The target is hypoxanthine-guanine phosphoribosyltransferase from a Gammaproteobacteria bacterium, an enzyme that recycles purines; the chain shown may be one domain of it.

Target sequence: MNIKDALSIHASSTVLFEQQEIDNGIKSLAGIMQPLIEDKFPLVLCVMNGGLYFTGQLVRHWQFPLTLDYVHATRYRLSTLGSDVVWKAYPQNEIKDRHIVVVDDIFDQGYTLQDIKNYCIKQGAKSVTNCFLIRKSHTRKKADIEADYAALECGDLYIYGNGMDYKGHFRNLIDIYAVDDEHNPHS

Starting binder, 65 residues: MSKEEKFEKRLARQLRRALRARGMSPERARAEAERIAKQVAPLGSGYDLSEDDLREVAEQVAKHF

Backbone model:
Amino acid sequence: MNIKDALSIHASSTVLFEQQEIDNGIKSLAGIMQPLIEDKFPLVLCVMNGGLYFTGQLVRHWQFPLTLDYVHATRYRLSTLGSDVVWKAYPQNEIKDRHIVVVDDIFDQGYTLQDIKNYCIKQGAKSVTNCFLIRKSHTRKKADIEADYAALECGDLYIYGNGMDYKGHFRNLIDIYAVDDEHNPHS
Amino acid sequence: MSKEEKFEKRLARQLRRALRARGMSPERARAEAERIAKQVAPLGSGYDLSEDDLREVAEQVAKHF
């Protein structure tokens, strides 16, 4: 994608959430979760790369002991047979007997989350909680799992910004944008 | 004017032209062009884009209206 294409896509996109609304949603979410995890010495797993910006914005509200680590697991979208999750990086901290908090950008179909949860359980996690910057509402096929927490909600839109990408781009934008239907890769 | 403000004005002009060419009223074309140019300028103002480049962007955007 060249710069003219990038500007055209962004020019036709609609602001879905501005920085203030995002910040307020994250602060509220952090407050809700804190009493549940503050005495657990949680292992917080950032799901890369999309979860990076959200995780940083979230954990600064958590002024209690925690370990921050990451995983890199991505669903292979060309498969028609369901969830093929590819692992590029595993946690560097031991999972056994830990309270795990999985943090990612979007809850859409849940396949990546399901695979990460299954991995943590297999490794002996004491508990696994998840949270997302955004939960999408839609009727498409989903894994048998739900988001435990989300800072924001939206419909079935293709979104980018605040860590979320459009074809690898725009993760760094402050606001969250919805892509116009013409540029939506699923329409 | 800042580099970003100059870019914004250049893009807004091209957007107004493209939107008017597709039948949009002068008042609506100005409002949409200003809104869109303001959204795009932070991303694009660091590039040495020609008027032809900005026209191409504006024409692609106008197709959505």

The binder sits against the start of the target chain. A helix there offers I3, K4, L7, H10 and A11, and the loop after it offers S12 and S13. Target residues from further along the chain, F170, L173, Y177, D180, E182 and H183, complete the site. The starting binder meets this surface with its helices 2 and 3 and the loop between them. The structures and the binding outcomes described here all come from computation; nothing was measured in a laboratory. Each step tries one or more replacements on the reference, the best design so far, and a replacement is kept only if the prediction improves.

H64 lies near the end of the binder's helix 3. What happens when it becomes threonine, H64T?

The design is more likely to bind, by the model, and becomes the new reference. H64 touches the target's S12, E182 and H183 and hydrogen-bonds to D180, E182 and H183. T64 is smaller and keeps only packing contacts, with S12, D180 and E182. On paper that is a loss, so the contacts do not explain the gain.

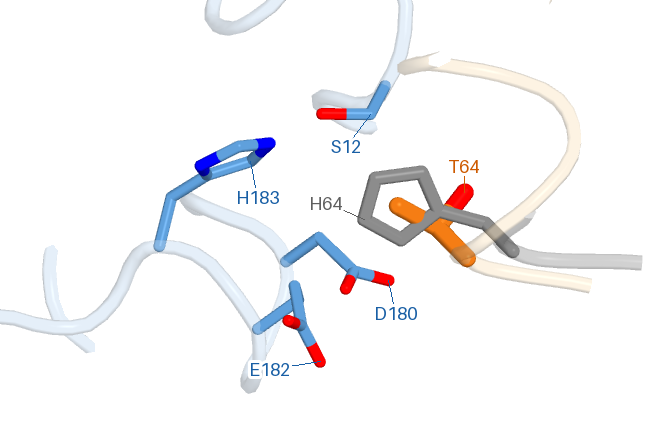
Close-up of H64T, with the old side chain gray, the new one orange, and target residues S12, D180, E182 and H183 blue. Only one of the repeated predictions is pictured each time, with dashes for its possible hydrogen bonds; a bond that most other predictions lack is treated as absent in the text.

Y47 sits in the binder's loop between helices 2 and 3. What does Y47N do?

It is expected to make a weaker binder, so the reference stays as it was. Both side chains rest against the target's I3. Asparagine, however, is small and polar, probably a poorer partner for a greasy isoleucine than an aromatic ring. Nearby, the binder's L43 also shifts, gaining L7 and losing L173.

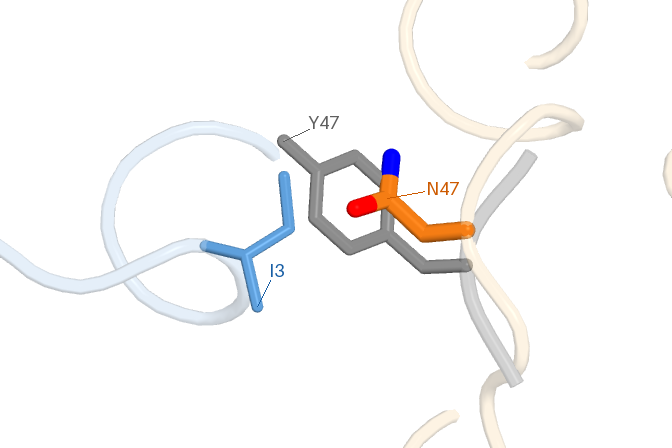
Close-up of Y47N beside target residue I3.

Three replacements now come together on the binder's helix 2: I36V, Q39L and V40I. How does the modelled interface respond?

It deteriorates badly, and none of the three is kept. In the reference, I36 packs against the target's A11, V40 against L7 and A11, and Q39 hydrogen-bonds through its side chain to the backbone of H10 and S13 while touching Y177. With the trio in place, the model cannot settle on how the two proteins meet, so there are no new contacts to read. Leucine cannot make Q39's hydrogen bonds, which may contribute, but the step does not separate the three.

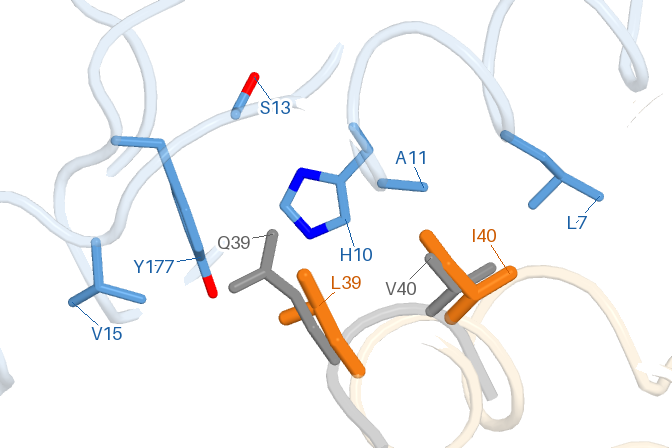
Close-up of Q39L and V40I, with target residues L7, H10, A11, S13, V15 and Y177.

Another trio spans two binder helices: Q39D on helix 2, with E56D and V61N on helix 3. Is the binder stronger or weaker for it?

It is predicted to be far weaker, and the reference is unchanged. The replacements touch three kinds of contact: Q39's hydrogen bonds to the target's backbone, E56's salt bridge with K4, and V61's packing on A11. Again the model finds no dependable arrangement of the complex. Putting polar asparagine where valine meets alanine could hurt, as could a negative charge at 39, but blame cannot be assigned within the group.

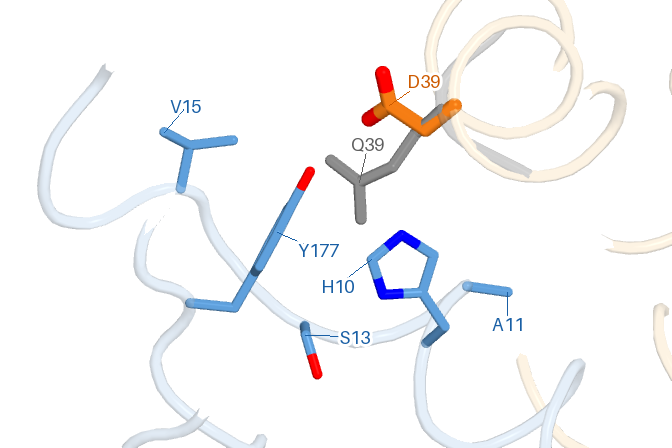
Close-up of Q39D, with target residues H10, A11, S13, V15 and Y177.

What if the loop and helix 3 of the binder change together, through Y47S, E56I and V61I?

This combination is predicted to be severely damaging, and it is set aside. Y47 had covered the target's I3, E56 had paired with K4, and V61 had packed on A11. No trustworthy placement of the binder emerges, so the fate of each contact is unknown. One plain loss is that isoleucine has no charge to offer K4; whether that matters more than the other two changes cannot be told from this step.

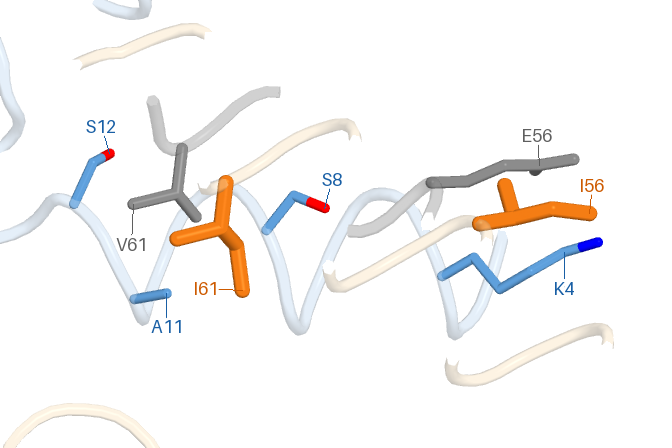
Close-up of V61I and E56I, with target residues K4, S8, A11 and S12.

Three phenylalanines enter at once: L11F on the binder's helix 1, L43F on helix 2 and Y47F in the loop. What is the result?

The modelled interface improves, and all three are carried forward. L11 had no steady contact with the target, whereas F11 packs on A11. L43 already touched H10, F170 and L173; F43 keeps these and adds A6 and L7. F47 stays on I3, as Y47 did. Around them, the binder's F7 now reaches L7 and its L49 reaches I3, while V40 trades L7 for H10. Larger aromatic side chains probably cover more of this greasy surface, though the step does not show which of the three matters most.

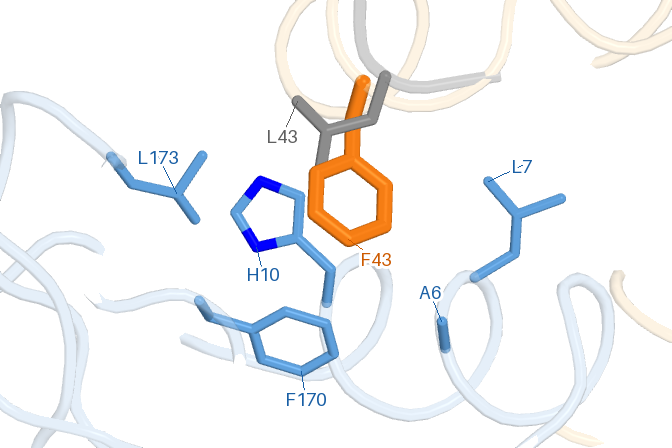
Close-up of L43F, with target residues A6, L7, H10, F170 and L173.

L49 is in the same binder loop, near the target's I3. Does trimming it with L49V matter?

Hardly: the replacement is predicted to be tolerated, with no real change either way, and the reference keeps leucine. V49 is shorter and only grazes I3 and L7, where L49 packs on I3. Elsewhere the binder's Q60 picks up a hydrogen bond to S8, which may offset the thinner contact.

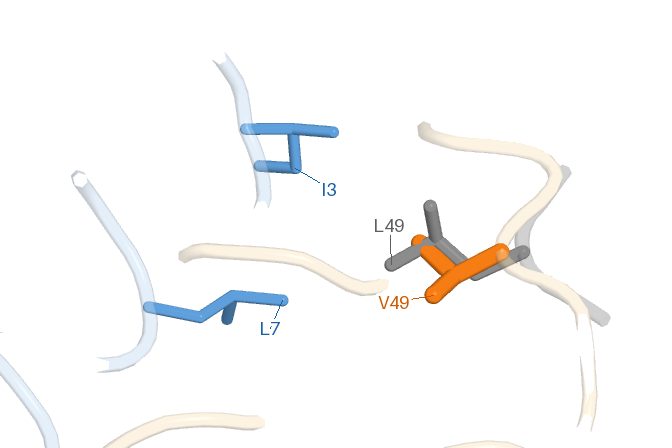
Close-up of L49V, with target residues I3 and L7.

D53 begins the binder's contacts on helix 3. What follows from D53A?

The binder is less likely to bind, by the model, and D53 stays. The aspartate packs on the target's K4 and forms a salt bridge with it. A53 has no charge and only brushes that lysine, and T64's contact with E182 disappears too. The likely cost is the lost attraction between opposite charges.

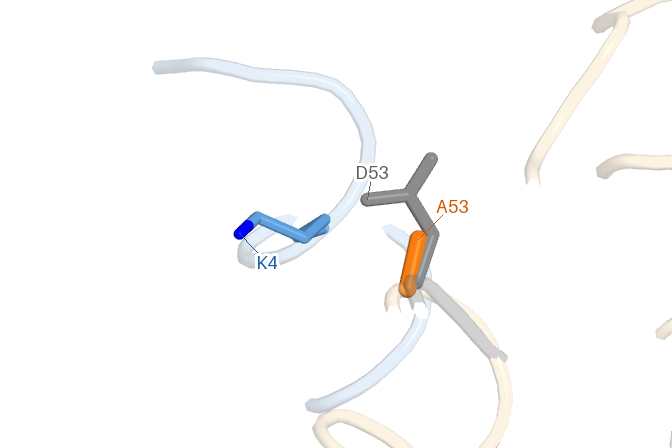
Close-up of D53A beside target residue K4.

The same position can be stripped further, to no side chain at all. How does D53G fare?

It too is expected to bind less well than the reference, which is kept. Glycine leaves only a faint contact with the target's K4 and no salt bridge. Two different uncharged residues therefore point the same way, consistent with the acid's charge being useful here. Glycine may also loosen the helix, a general tendency that this step cannot test.

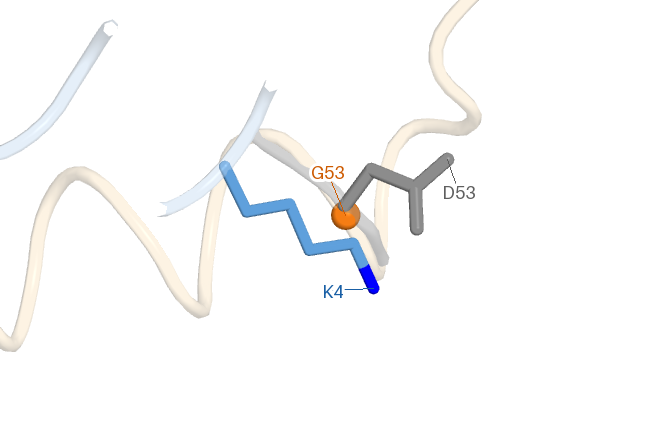
Close-up of D53G beside target residue K4.

Back on helix 2, Q39 faces the target's H10, S13 and Y177. What does a greasy side chain do there, in Q39V?

The modelled interface deteriorates, so glutamine remains. Valine cannot form the side-chain hydrogen bonds that Q39 makes to the backbone of H10 and S13, and it scarcely meets H10 and Y177. The loss of those polar contacts is a reasonable explanation. This time the position is tested alone, so the effect belongs to it.

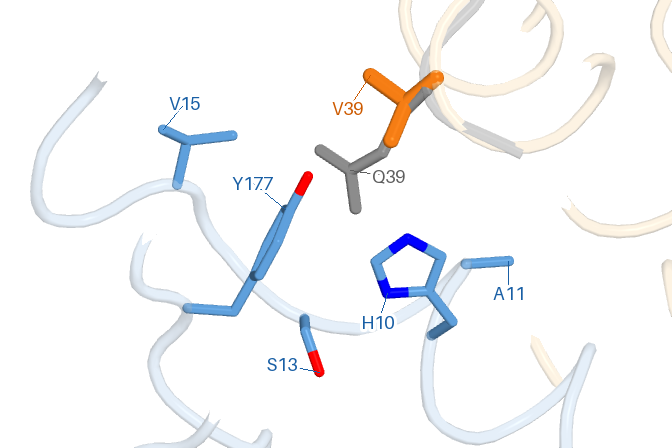
Close-up of Q39V, with target residues H10, A11, S13, V15 and Y177.

And if the same residue becomes long and positively charged, Q39R?

Binding is predicted to be stronger, and R39 joins the reference. Its side chain hydrogen-bonds to the backbone of H10, A11 and S13, one residue more than Q39 managed, and it packs on V15 and Y177. Neighbouring binder residues gain as well: V40 touches L7 again, V57 meets S8 and V61 meets S12. Arginine's length and its capacity for several hydrogen bonds probably suit this stretch of exposed backbone.

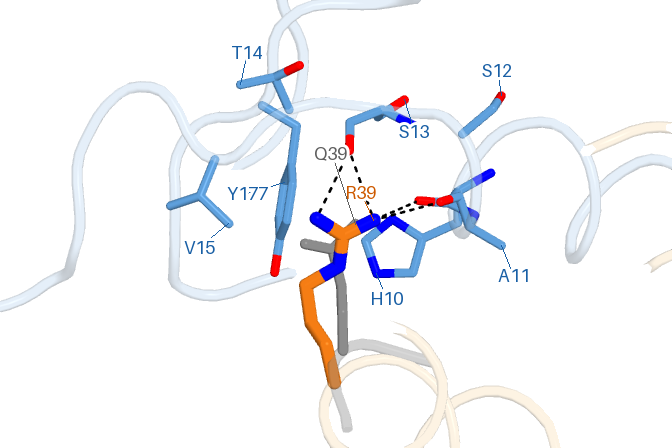
Close-up of Q39R, with target residues H10, A11, S12, S13, T14, V15 and Y177.

F43 lies in the middle of the binder's helix 2 contacts. What does adding a single hydroxyl do, in F43Y?

It is predicted to be damaging, and phenylalanine stays. Y43 touches the same five target residues as F43: A6, L7, H10, F170 and L173. The one listed loss is at a neighbour, where R39 no longer packs on Y177. The hydroxyl may be unwelcome in a largely greasy setting, but the contacts give only a partial account.

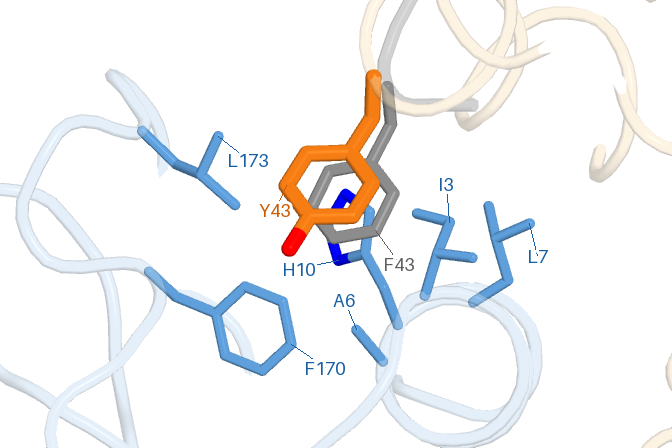
Close-up of F43Y, with target residues I3, A6, L7, H10, F170 and L173.

What if the charge at position 39 is reversed, R39E?

The design becomes far less likely to bind, by the model, and arginine is retained. E39 gives up the hydrogen bonds to the backbone of H10, A11 and S13, keeping only one to Y177, and it lies close to the target's D175. Two negative charges repel, which probably adds to the loss. The binder's V40 and V57 also lose their contacts with L7 and S8.

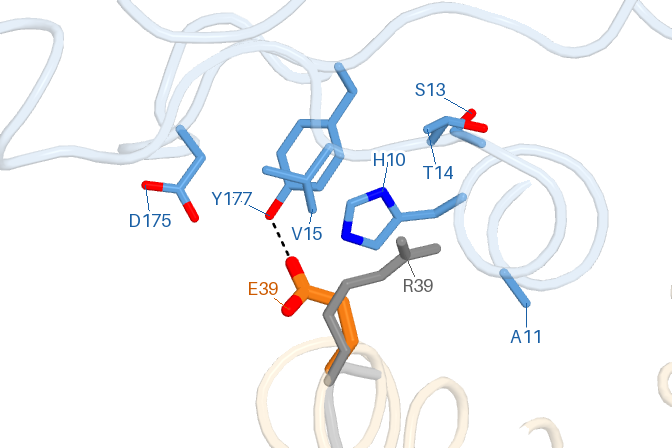
Close-up of R39E, with target residues H10, A11, S13, T14, V15, D175 and Y177.

V40, the next residue on helix 2, is greasy and modest in size. What does cutting it back with V40A do?

It is expected to give a weaker binder, and valine holds its place. V40 packs on the target's L7, H10 and A11; A40 makes only slight contact with L7 and A11. The binder's F11 gains a contact with L7, evidently not enough to compensate. Lost greasy bulk is the simplest reading.

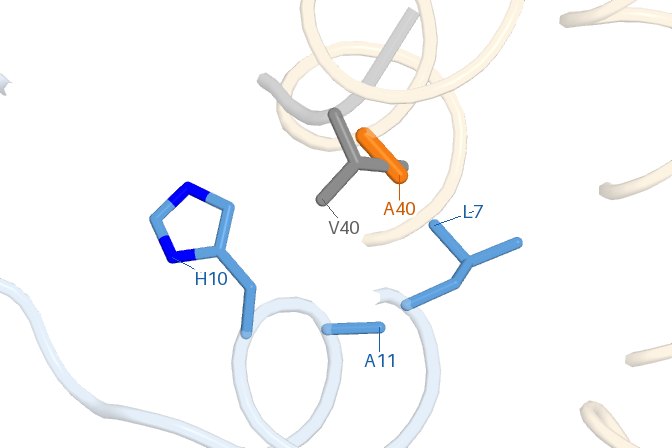
Close-up of V40A, with target residues L7, H10 and A11.

Does the loop position 47 favour a still larger ring, F47W?

The model sees no meaningful difference, so F47 is left in place. Both residues pack on the target's I3. Both are large and aromatic, which probably explains why one can stand in for the other.

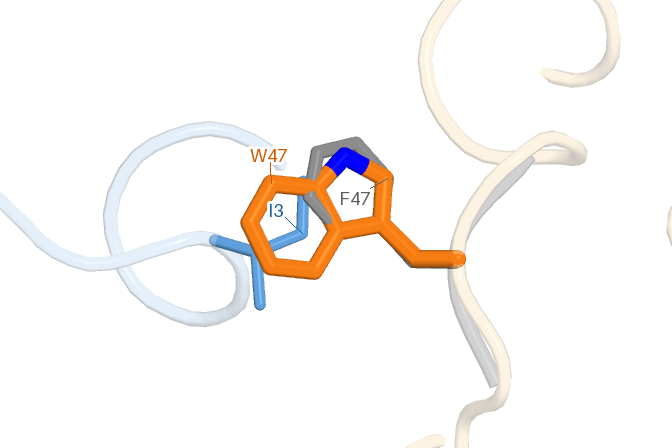
Close-up of F47W beside target residue I3.

E56, on helix 3, carries a negative charge. What happens when its side chain is shortened by one carbon, E56D?

The replacement is predicted to be tolerated, leaving binding about level, and the reference keeps glutamate. D56 still forms the salt bridge with the target's K4. Here the charge appears to count for more than the exact length.

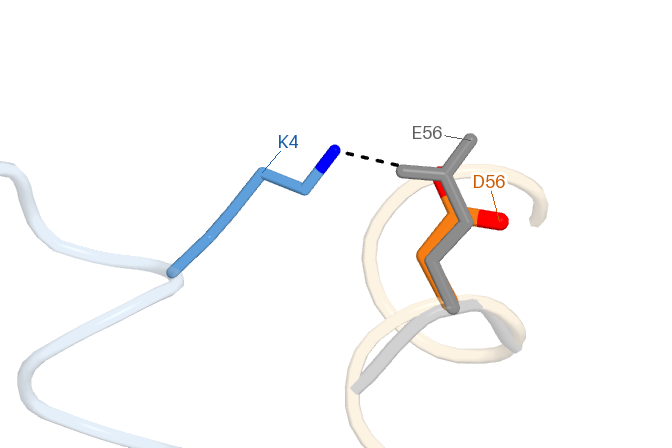
Close-up of E56D beside target residue K4.

Finally for helix 2, what becomes of the interface when the ring at position 43 is removed, F43A?

The modelled interface deteriorates drastically, and F43 is kept. Phenylalanine packs on A6, L7, H10, F170 and L173, while alanine has no steady contact with the target at all. Its small side chain probably leaves a hole where the ring had been.

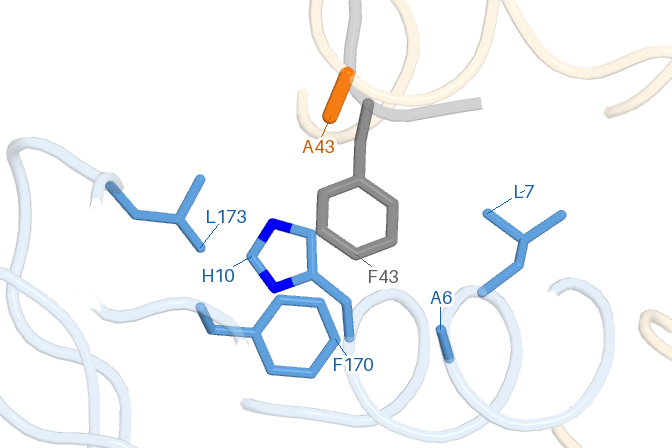
Close-up of F43A, with target residues A6, L7, H10, F170 and L173.

Which design is best overall? It is the reference set by Q39R, which differs from the start by L11F, Q39R, L43F, Y47F and H64T and is predicted to bind far better than the start does.

Final binder: MSKEEKFEKRFARQLRRALRARGMSPERARAEAERIAKRVAPFGSGFDLSEDDLREVAEQVAKTF

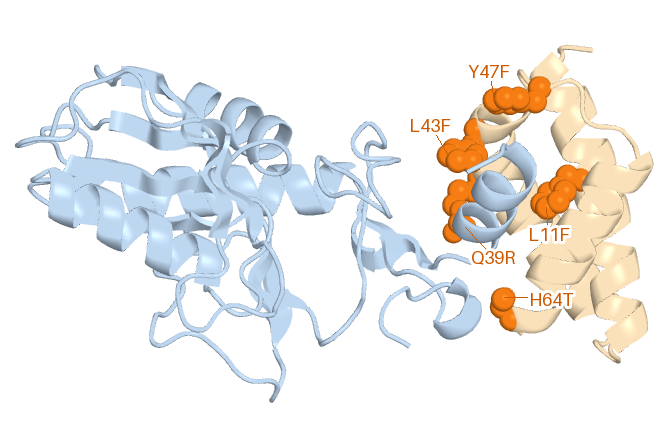
The whole final complex, target pale blue and binder pale orange, with the side chains that differ from the start shown as orange spheres.

What does this target want from a binder, as far as the predictions go? At position 43 they favor a large, purely greasy ring lying among A6, L7, H10, F170 and L173; alanine is far worse, and even tyrosine costs something. At 39 they favor a long side chain that hydrogen-bonds to the backbone of H10, A11 and S13. Arginine does better than glutamine, valine does worse, and glutamate is the one to avoid most clearly.

Position 40 needs more greasy bulk than alanine supplies, against L7, H10 and A11. Position 47 suits an aromatic ring over I3: phenylalanine and tryptophan are about equal, and asparagine in place of the original tyrosine is a step down. Position 49 is forgiving, with leucine and valine on a par.

K4 calls for negative charge. D53 should keep its acid, while at 56 either acid serves. Threonine is favored over histidine at 64, for reasons the contacts leave open. Some doubts remain: F11 was tested only alongside two other changes, and the changes at 36 and 61 only within failed groups, so their separate effects are unknown.